# A helical minibinder on a plant ubiquitin-protein ligase

The starting design is an 81-residue minibinder that lays two helices across a mostly helical target, a ubiquitin-protein ligase from asterids, or possibly one domain of it.

Target sequence: MANLNMASILEKMTGKDKDYRYMATSDLLNELNKEGFKLDAEFEGKLSNVVLQQLDDAAGDVSGLAVKWFDCLLVRLL

Starting binder: SLKRLRRYLRMIAGLIEQLEDRIAKKEEEIEEVAEELEEDDDEEIEEELADLKGKLAAKNRVFAMMRKKYKELKKEIKANQ

On the binder's helix 1, Y8 and M11 rest against the target's E44 and L77, while L15, Q18, L19 and R22 gather around its L52. Helix 2 covers the target's L55, V67 and F70 with V62 and M66, then runs on to L74 and L78. The binder's R22, K26 and K59 form salt bridges with the target's D56, and R7 pairs with E44.

All structures and binding changes here come from computational assessment of predicted interfaces, and none is measured. Each design adds mutations to the best binder so far, which I call the template.

## Helix 1, from E44 to L52

I'd call M11L a loser for predicted binding. The binder's methionine reaches both E44 and L77 on the target, whereas the shorter, branched leucine keeps only E44. The neighbouring I12 picks up L77, but farther along, L19 and R22 lose contacts with the target's L52. I infer that methionine's reach helps seat the helix.

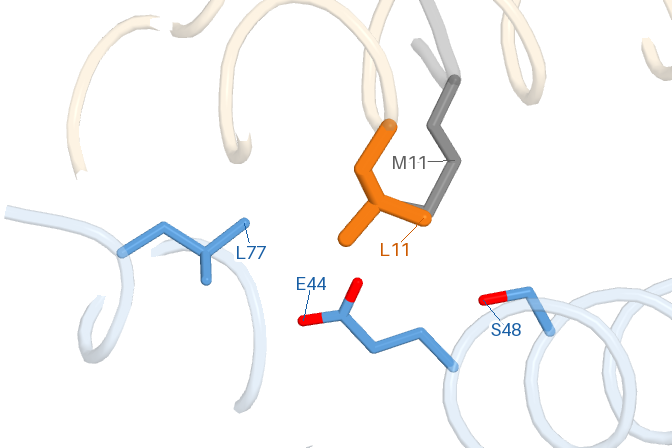
M11L beside the target's E44, S48 and L77, with the old side chain gray, the new one orange and target residues blue. Here and below, any dashes link polar atoms that lie close in one sampled model; the text counts only contacts that most of the models share.

Following Y8Q and D51N together, predicted binding is reduced. Glutamine at binder position 8 holds the target's L77 but gives up E44, and the binder's M11 and L15 come away from L77 and F70, respectively. Position 51, on helix 2, has no lasting contact with either side chain. The lost ring is the natural suspect, though this pair alone cannot establish that.

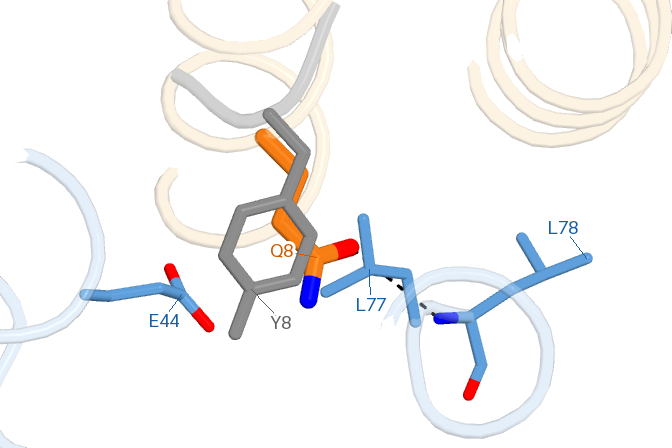
Y8Q with the target's E44, L77 and L78.

The R22L change seems to do next to nothing for predicted binding. Arginine lies against the target's L52, hydrogen-bonds to its backbone and pairs with D56, while leucine only grazes L52. A new hydrogen bond from the binder's Q18 to the target's N49 may compensate, and K26 and K59 still serve D56. The starting design remains the template.

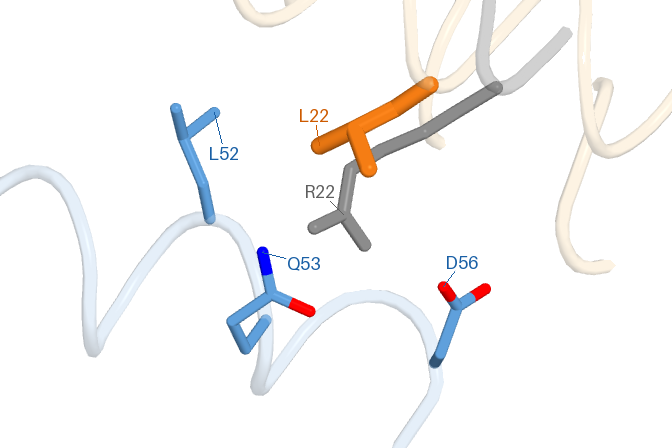
R22L near the target's L52, Q53 and D56.

Here's what Y8Q does on its own: it lowers predicted affinity. The glutamine keeps the target's L77 and gains a hydrogen bond to the L78 backbone, but E44 is lost again, and the binder's L15 leaves both L52 and F70. So this mutation is costly even without D51N. A new hydrogen bond apparently cannot replace the broad surface of a tyrosine.

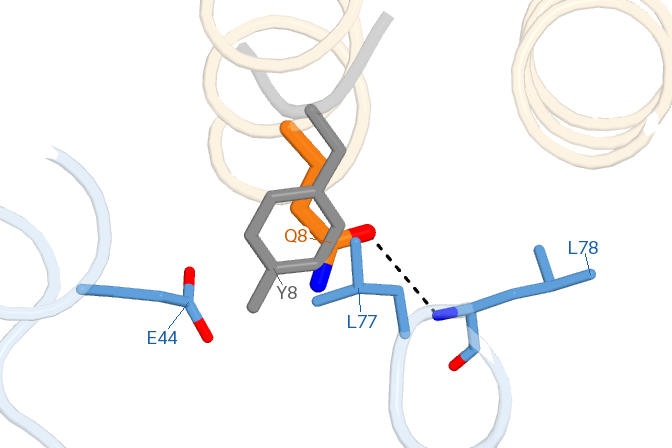
Y8Q, as a single mutation, among the target's E44, L77 and L78.

## Around S63 and L77

The model estimates that G14N with A58D boosts binding. On helix 2, A58 hardly reaches the target's L55 and V67, whereas the aspartate sits against V67 and hydrogen-bonds to S63. Position 14 makes no stable contact before or after, although replacing a glycine could steady helix 1. The aspartate offers the more visible explanation, but neither mutation is tested alone. Both go into the template.

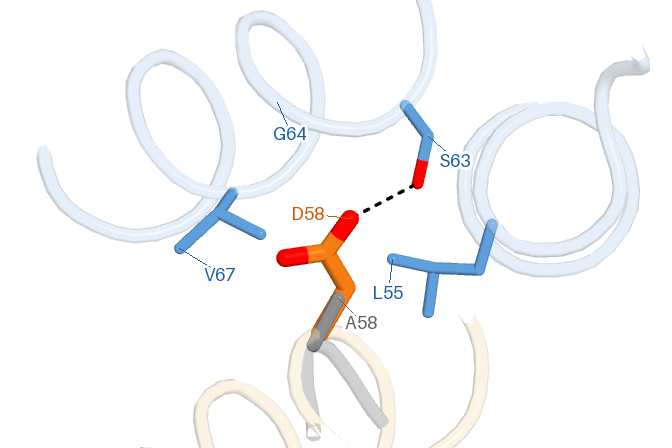
A58D with the target's L55, S63, G64 and V67.

Next comes Y8K, a large regression from the template in predicted binding. In this template the tyrosine lies on the target's L77, and lysine trades that packing for a hydrogen bond to the L77 backbone. On helix 2, K69 replaces E76 against the target's L78. As with glutamine, a flexible polar side chain seems a poor substitute for the ring.

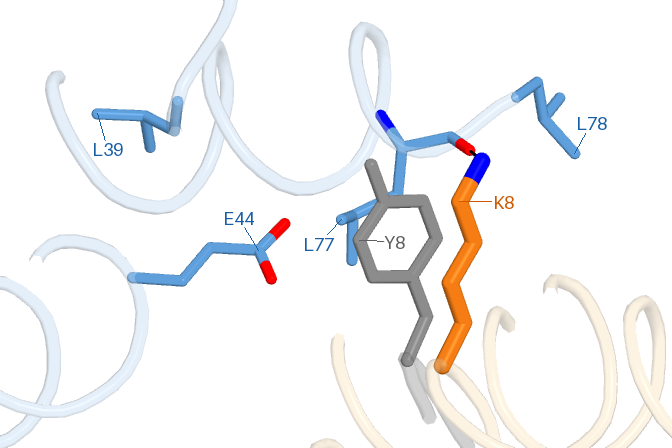
Y8K alongside the target's L39, E44, L77 and L78.

## Around L52 and D56

I'd call Q18M with K59R a heavy loser for predicted binding. The template's Q18 rests on the target's L52, while K59 lies against L55, hydrogen-bonds to its backbone and pairs with D56. The mutant cannot be placed reliably, so there are no new contacts to read. Arginine keeps the charge but has a bulkier tip that may not fit, though either mutation could be responsible.

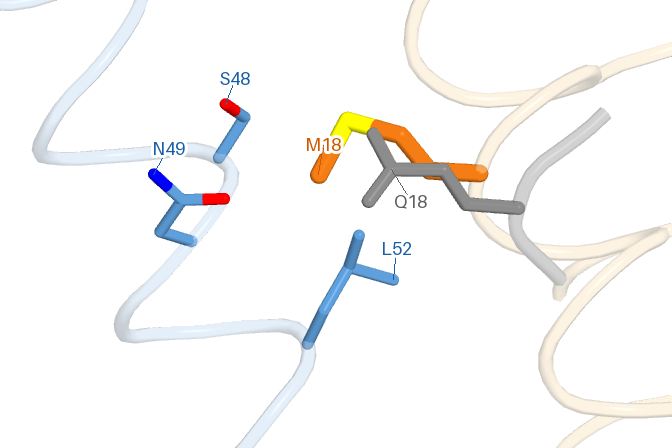
Q18M with the target's S48, N49 and L52.

Following Y8F and K59R, predicted binding is sharply reduced, again with no trustworthy pose. Phenylalanine keeps the ring that covers the target's L77 and removes only the hydroxyl. K59R is common to this design and the previous one, which makes me wary of it, but it never appears alone, and the hydroxyl may matter too.

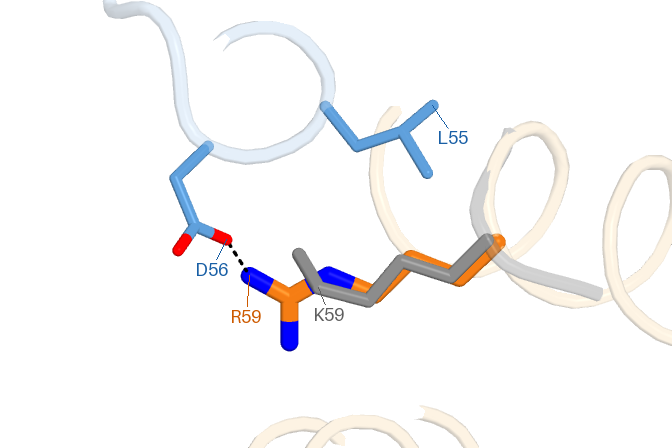
K59R next to the target's L55 and D56.

The Q18V change seems to hurt predicted binding badly. Valine still sits on the target's L52, although the binder's R22 loses its salt bridge to D56 and K69 gains L78. Those shifts hardly explain so large a drop. Valine is short and branches close to the backbone, which helices generally dislike, so the cost may lie partly within the binder.

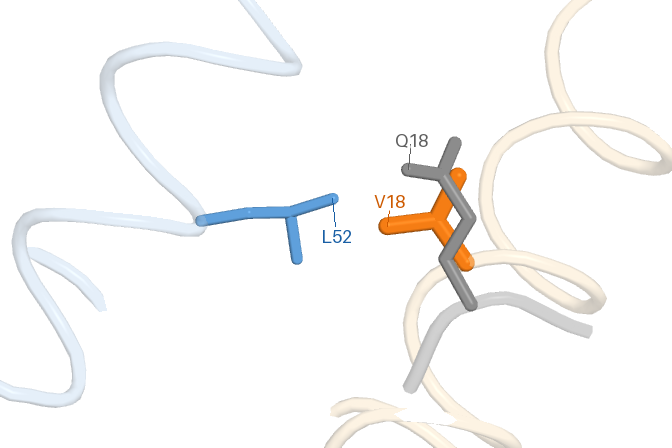
Q18V against the target's L52.

## The hydrophobic surface from L52 to L78

Here's what L5I with I12Q does to this binder: it lowers predicted affinity severely, and leaves the pose uncertain. In the template, L5 just brushes the target's L78, and I12 brushes L74 and L77. Light contact evidently does not guarantee freedom to mutate. A polar glutamine beside those leucines is a plausible problem, but I cannot separate it from the change of shape at position 5.

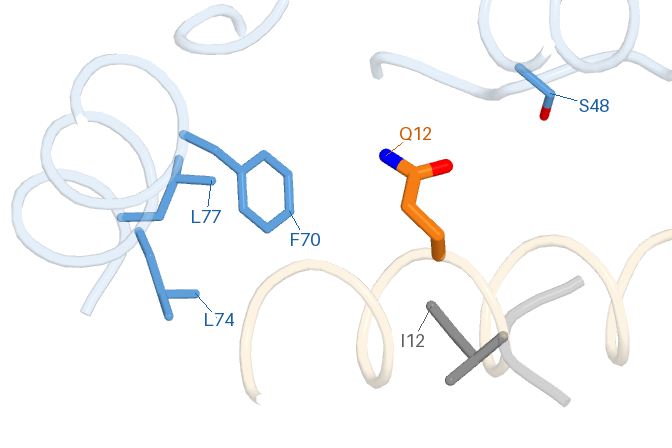
I12Q facing the target's S48, F70, L74 and L77.

The model estimates that L15M boosts binding. The binder's leucine touches the target's S48, L52 and F70, yet methionine keeps only S48. The gains come elsewhere: I12 settles onto the target's L74, and R22 exchanges its D56 salt bridge for a hydrogen bond to N49 and packing on Q53. My reading is that the flexible methionine lets helix 1 sit more comfortably. L15M joins G14N and A58D in the template.

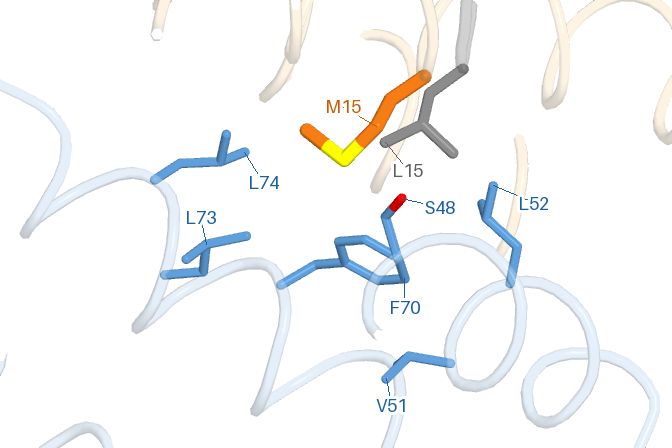
L15M among the target's S48, V51, L52, F70, L73 and L74.

## The two ends of the interface

For Y8L with K55R, the prediction is a steep regression from the template, without a dependable pose. Leucine removes the aromatic ring from the target's L77. At the other end, the binder's K55 lies along the target's L55, D56 and S63 and hydrogen-bonds to the D57 backbone, a fit that arginine may not reproduce. Earlier results make position 8 suspect, without clearing K55R.

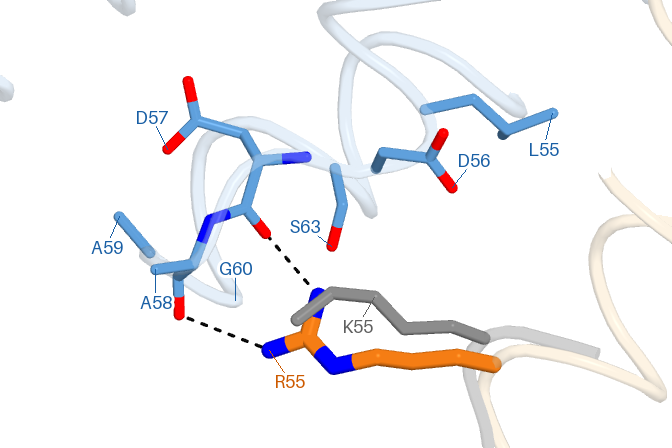
K55R with the target's L55 through G60 and S63.

I'd call L5F with E76Q a substantial loser for predicted binding. The binder's L5 and E76, one on each helix, both lean on the target's terminal L78. Phenylalanine adds bulk there and glutamine removes a charge. Crowding is conceivable, but with no convincing placement of the mutant, the cause stays open.

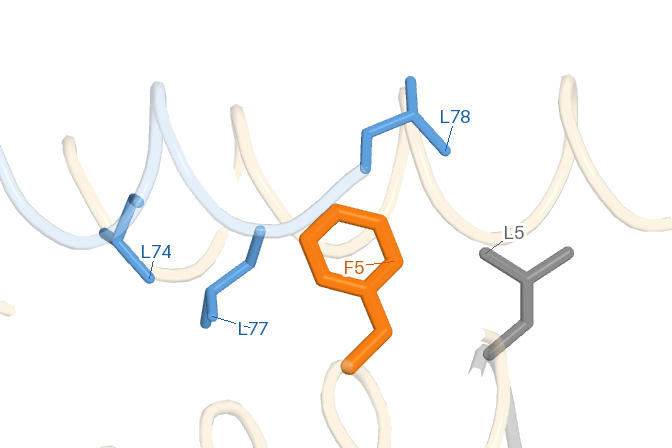
L5F, with the variant laid onto the earlier design's pose, near the target's L74, L77 and L78.

Following R22E and K26L, predicted binding is greatly reduced and the pose becomes unreliable. The template's R22 engages the target's N49, L52 and Q53, and K26 pairs with D56. This design removes both positive charges and puts a carboxylate near that aspartate. Since neutral R22L is tolerated in the starting design, I suspect repulsion, loss of the K26 salt bridge, or both.

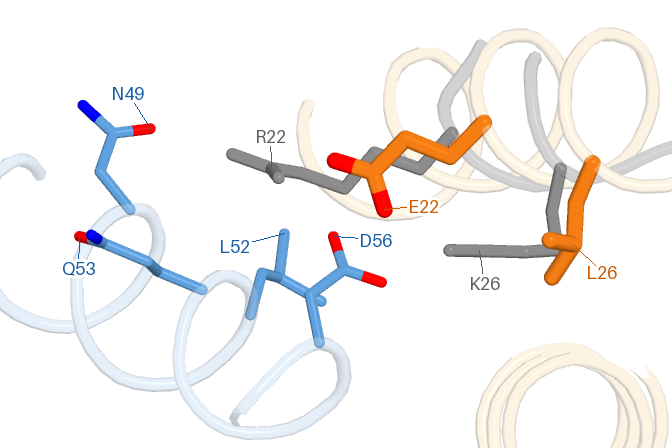
R22E and K26L opposite the target's N49, L52, Q53 and D56.

The pairing of I12T with R61L seems to hurt predicted binding. Isoleucine covers the target's L74 and L77, whereas the smaller, more polar threonine only skims L77. The binder's M11 also loses L77, and its L73 loses the target's L78. Position 61 stays at the fringe of the target's V67 either way. The loosening points toward I12T, although it is not isolated.

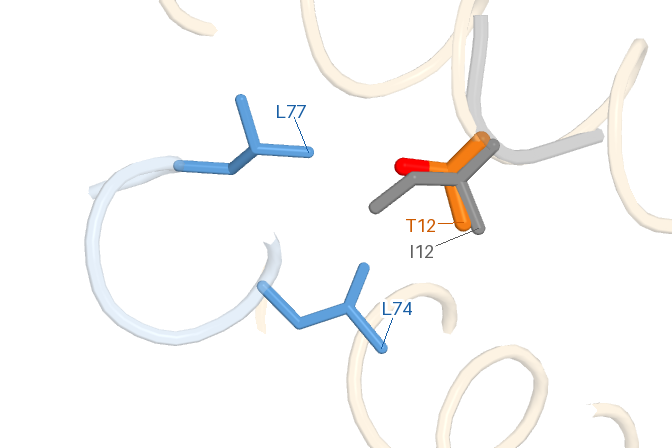
I12T beside the target's L74 and L77.

## Back to L52 and the D56 region

Here's what Q18T does: it lowers predicted affinity a great deal. Threonine keeps the contact with the target's L52, and the binder's M15 even gains one there, so the contacts do not account for the loss. Threonine shares valine's short, branched shape, and adding a hydroxyl brings no rescue. That suggests glutamine's length or its compatibility with a helix matters.

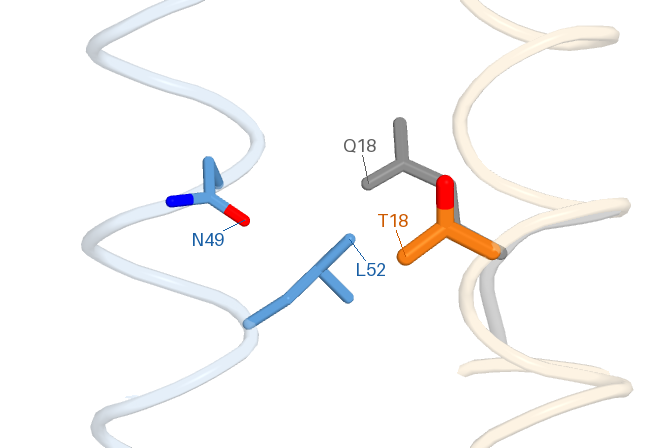
Q18T with the target's N49 and L52.

The model estimates that K55V with L73T strongly diminishes binding, and it finds no secure pose. Valine lacks the reach of the binder's K55 and cannot make its side-chain hydrogen bond to the target's D57 backbone. Threonine shrinks the hydrophobic surface that the binder's L73 offers to L78. Both ends of the helix 2 contact are changed at once, so I cannot apportion the loss.

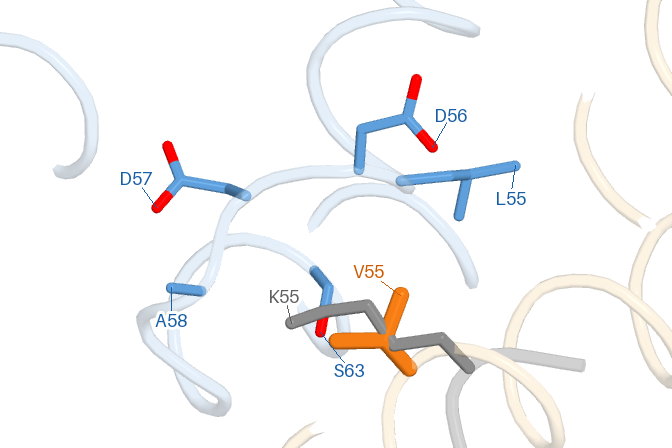
K55V near the target's L55, D56, D57, A58 and S63.

## What this target wants from a binder

The best design carries G14N, L15M and A58D. It is predicted to bind better than the start, with a confidently modelled interface.

Final binder: SLKRLRRYLRMIANMIEQLEDRIAKKEEEIEEVAEELEEDDDEEIEEELADLKGKLADKNRVFAMMRKKYKELKKEIKANQ

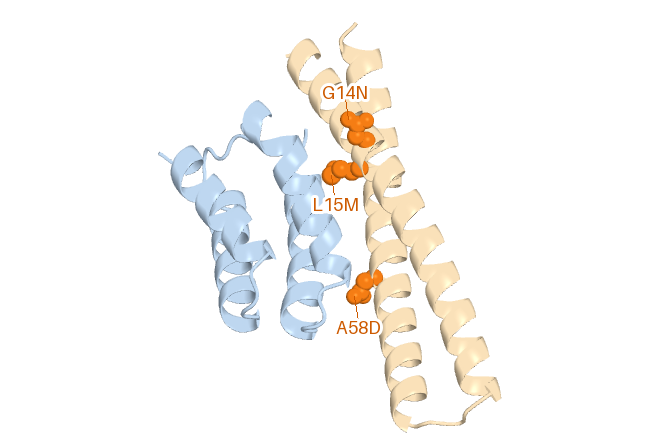
The whole final complex, with the target pale blue, the binder pale orange and side chains that differ from the start as orange spheres.

The predictions favor hydrophobic cover for the target's L74, L77 and L78. The best-supported choices on the binder are tyrosine at 8 and methionine at 11, with isoleucine at 12 and leucines at 5 and 73 supported only by paired mutations. Near the target's S48 and L52, they favor methionine at 15 and glutamine at 18. On helix 2, V62 and M66 cover the patch around the target's F70, though neither is varied.

Around the target's D56, the favored arrangement keeps lysines at binder positions 26, 55 and 59, again on evidence from pairs, while R22 looks replaceable by leucine in the starting design. Aspartate at 58 is favored together with asparagine at 14. In the final model it rests on the target's V67 without the earlier S63 hydrogen bond, so that bond may be dispensable.

The predictions argue against flexible polar residues at 8, leucine at 11 and short, branched residues at 18. More tentatively, they discourage polar residues at 12, acidic ones near the target's D56, and the assumption that arginine can stand in for lysine.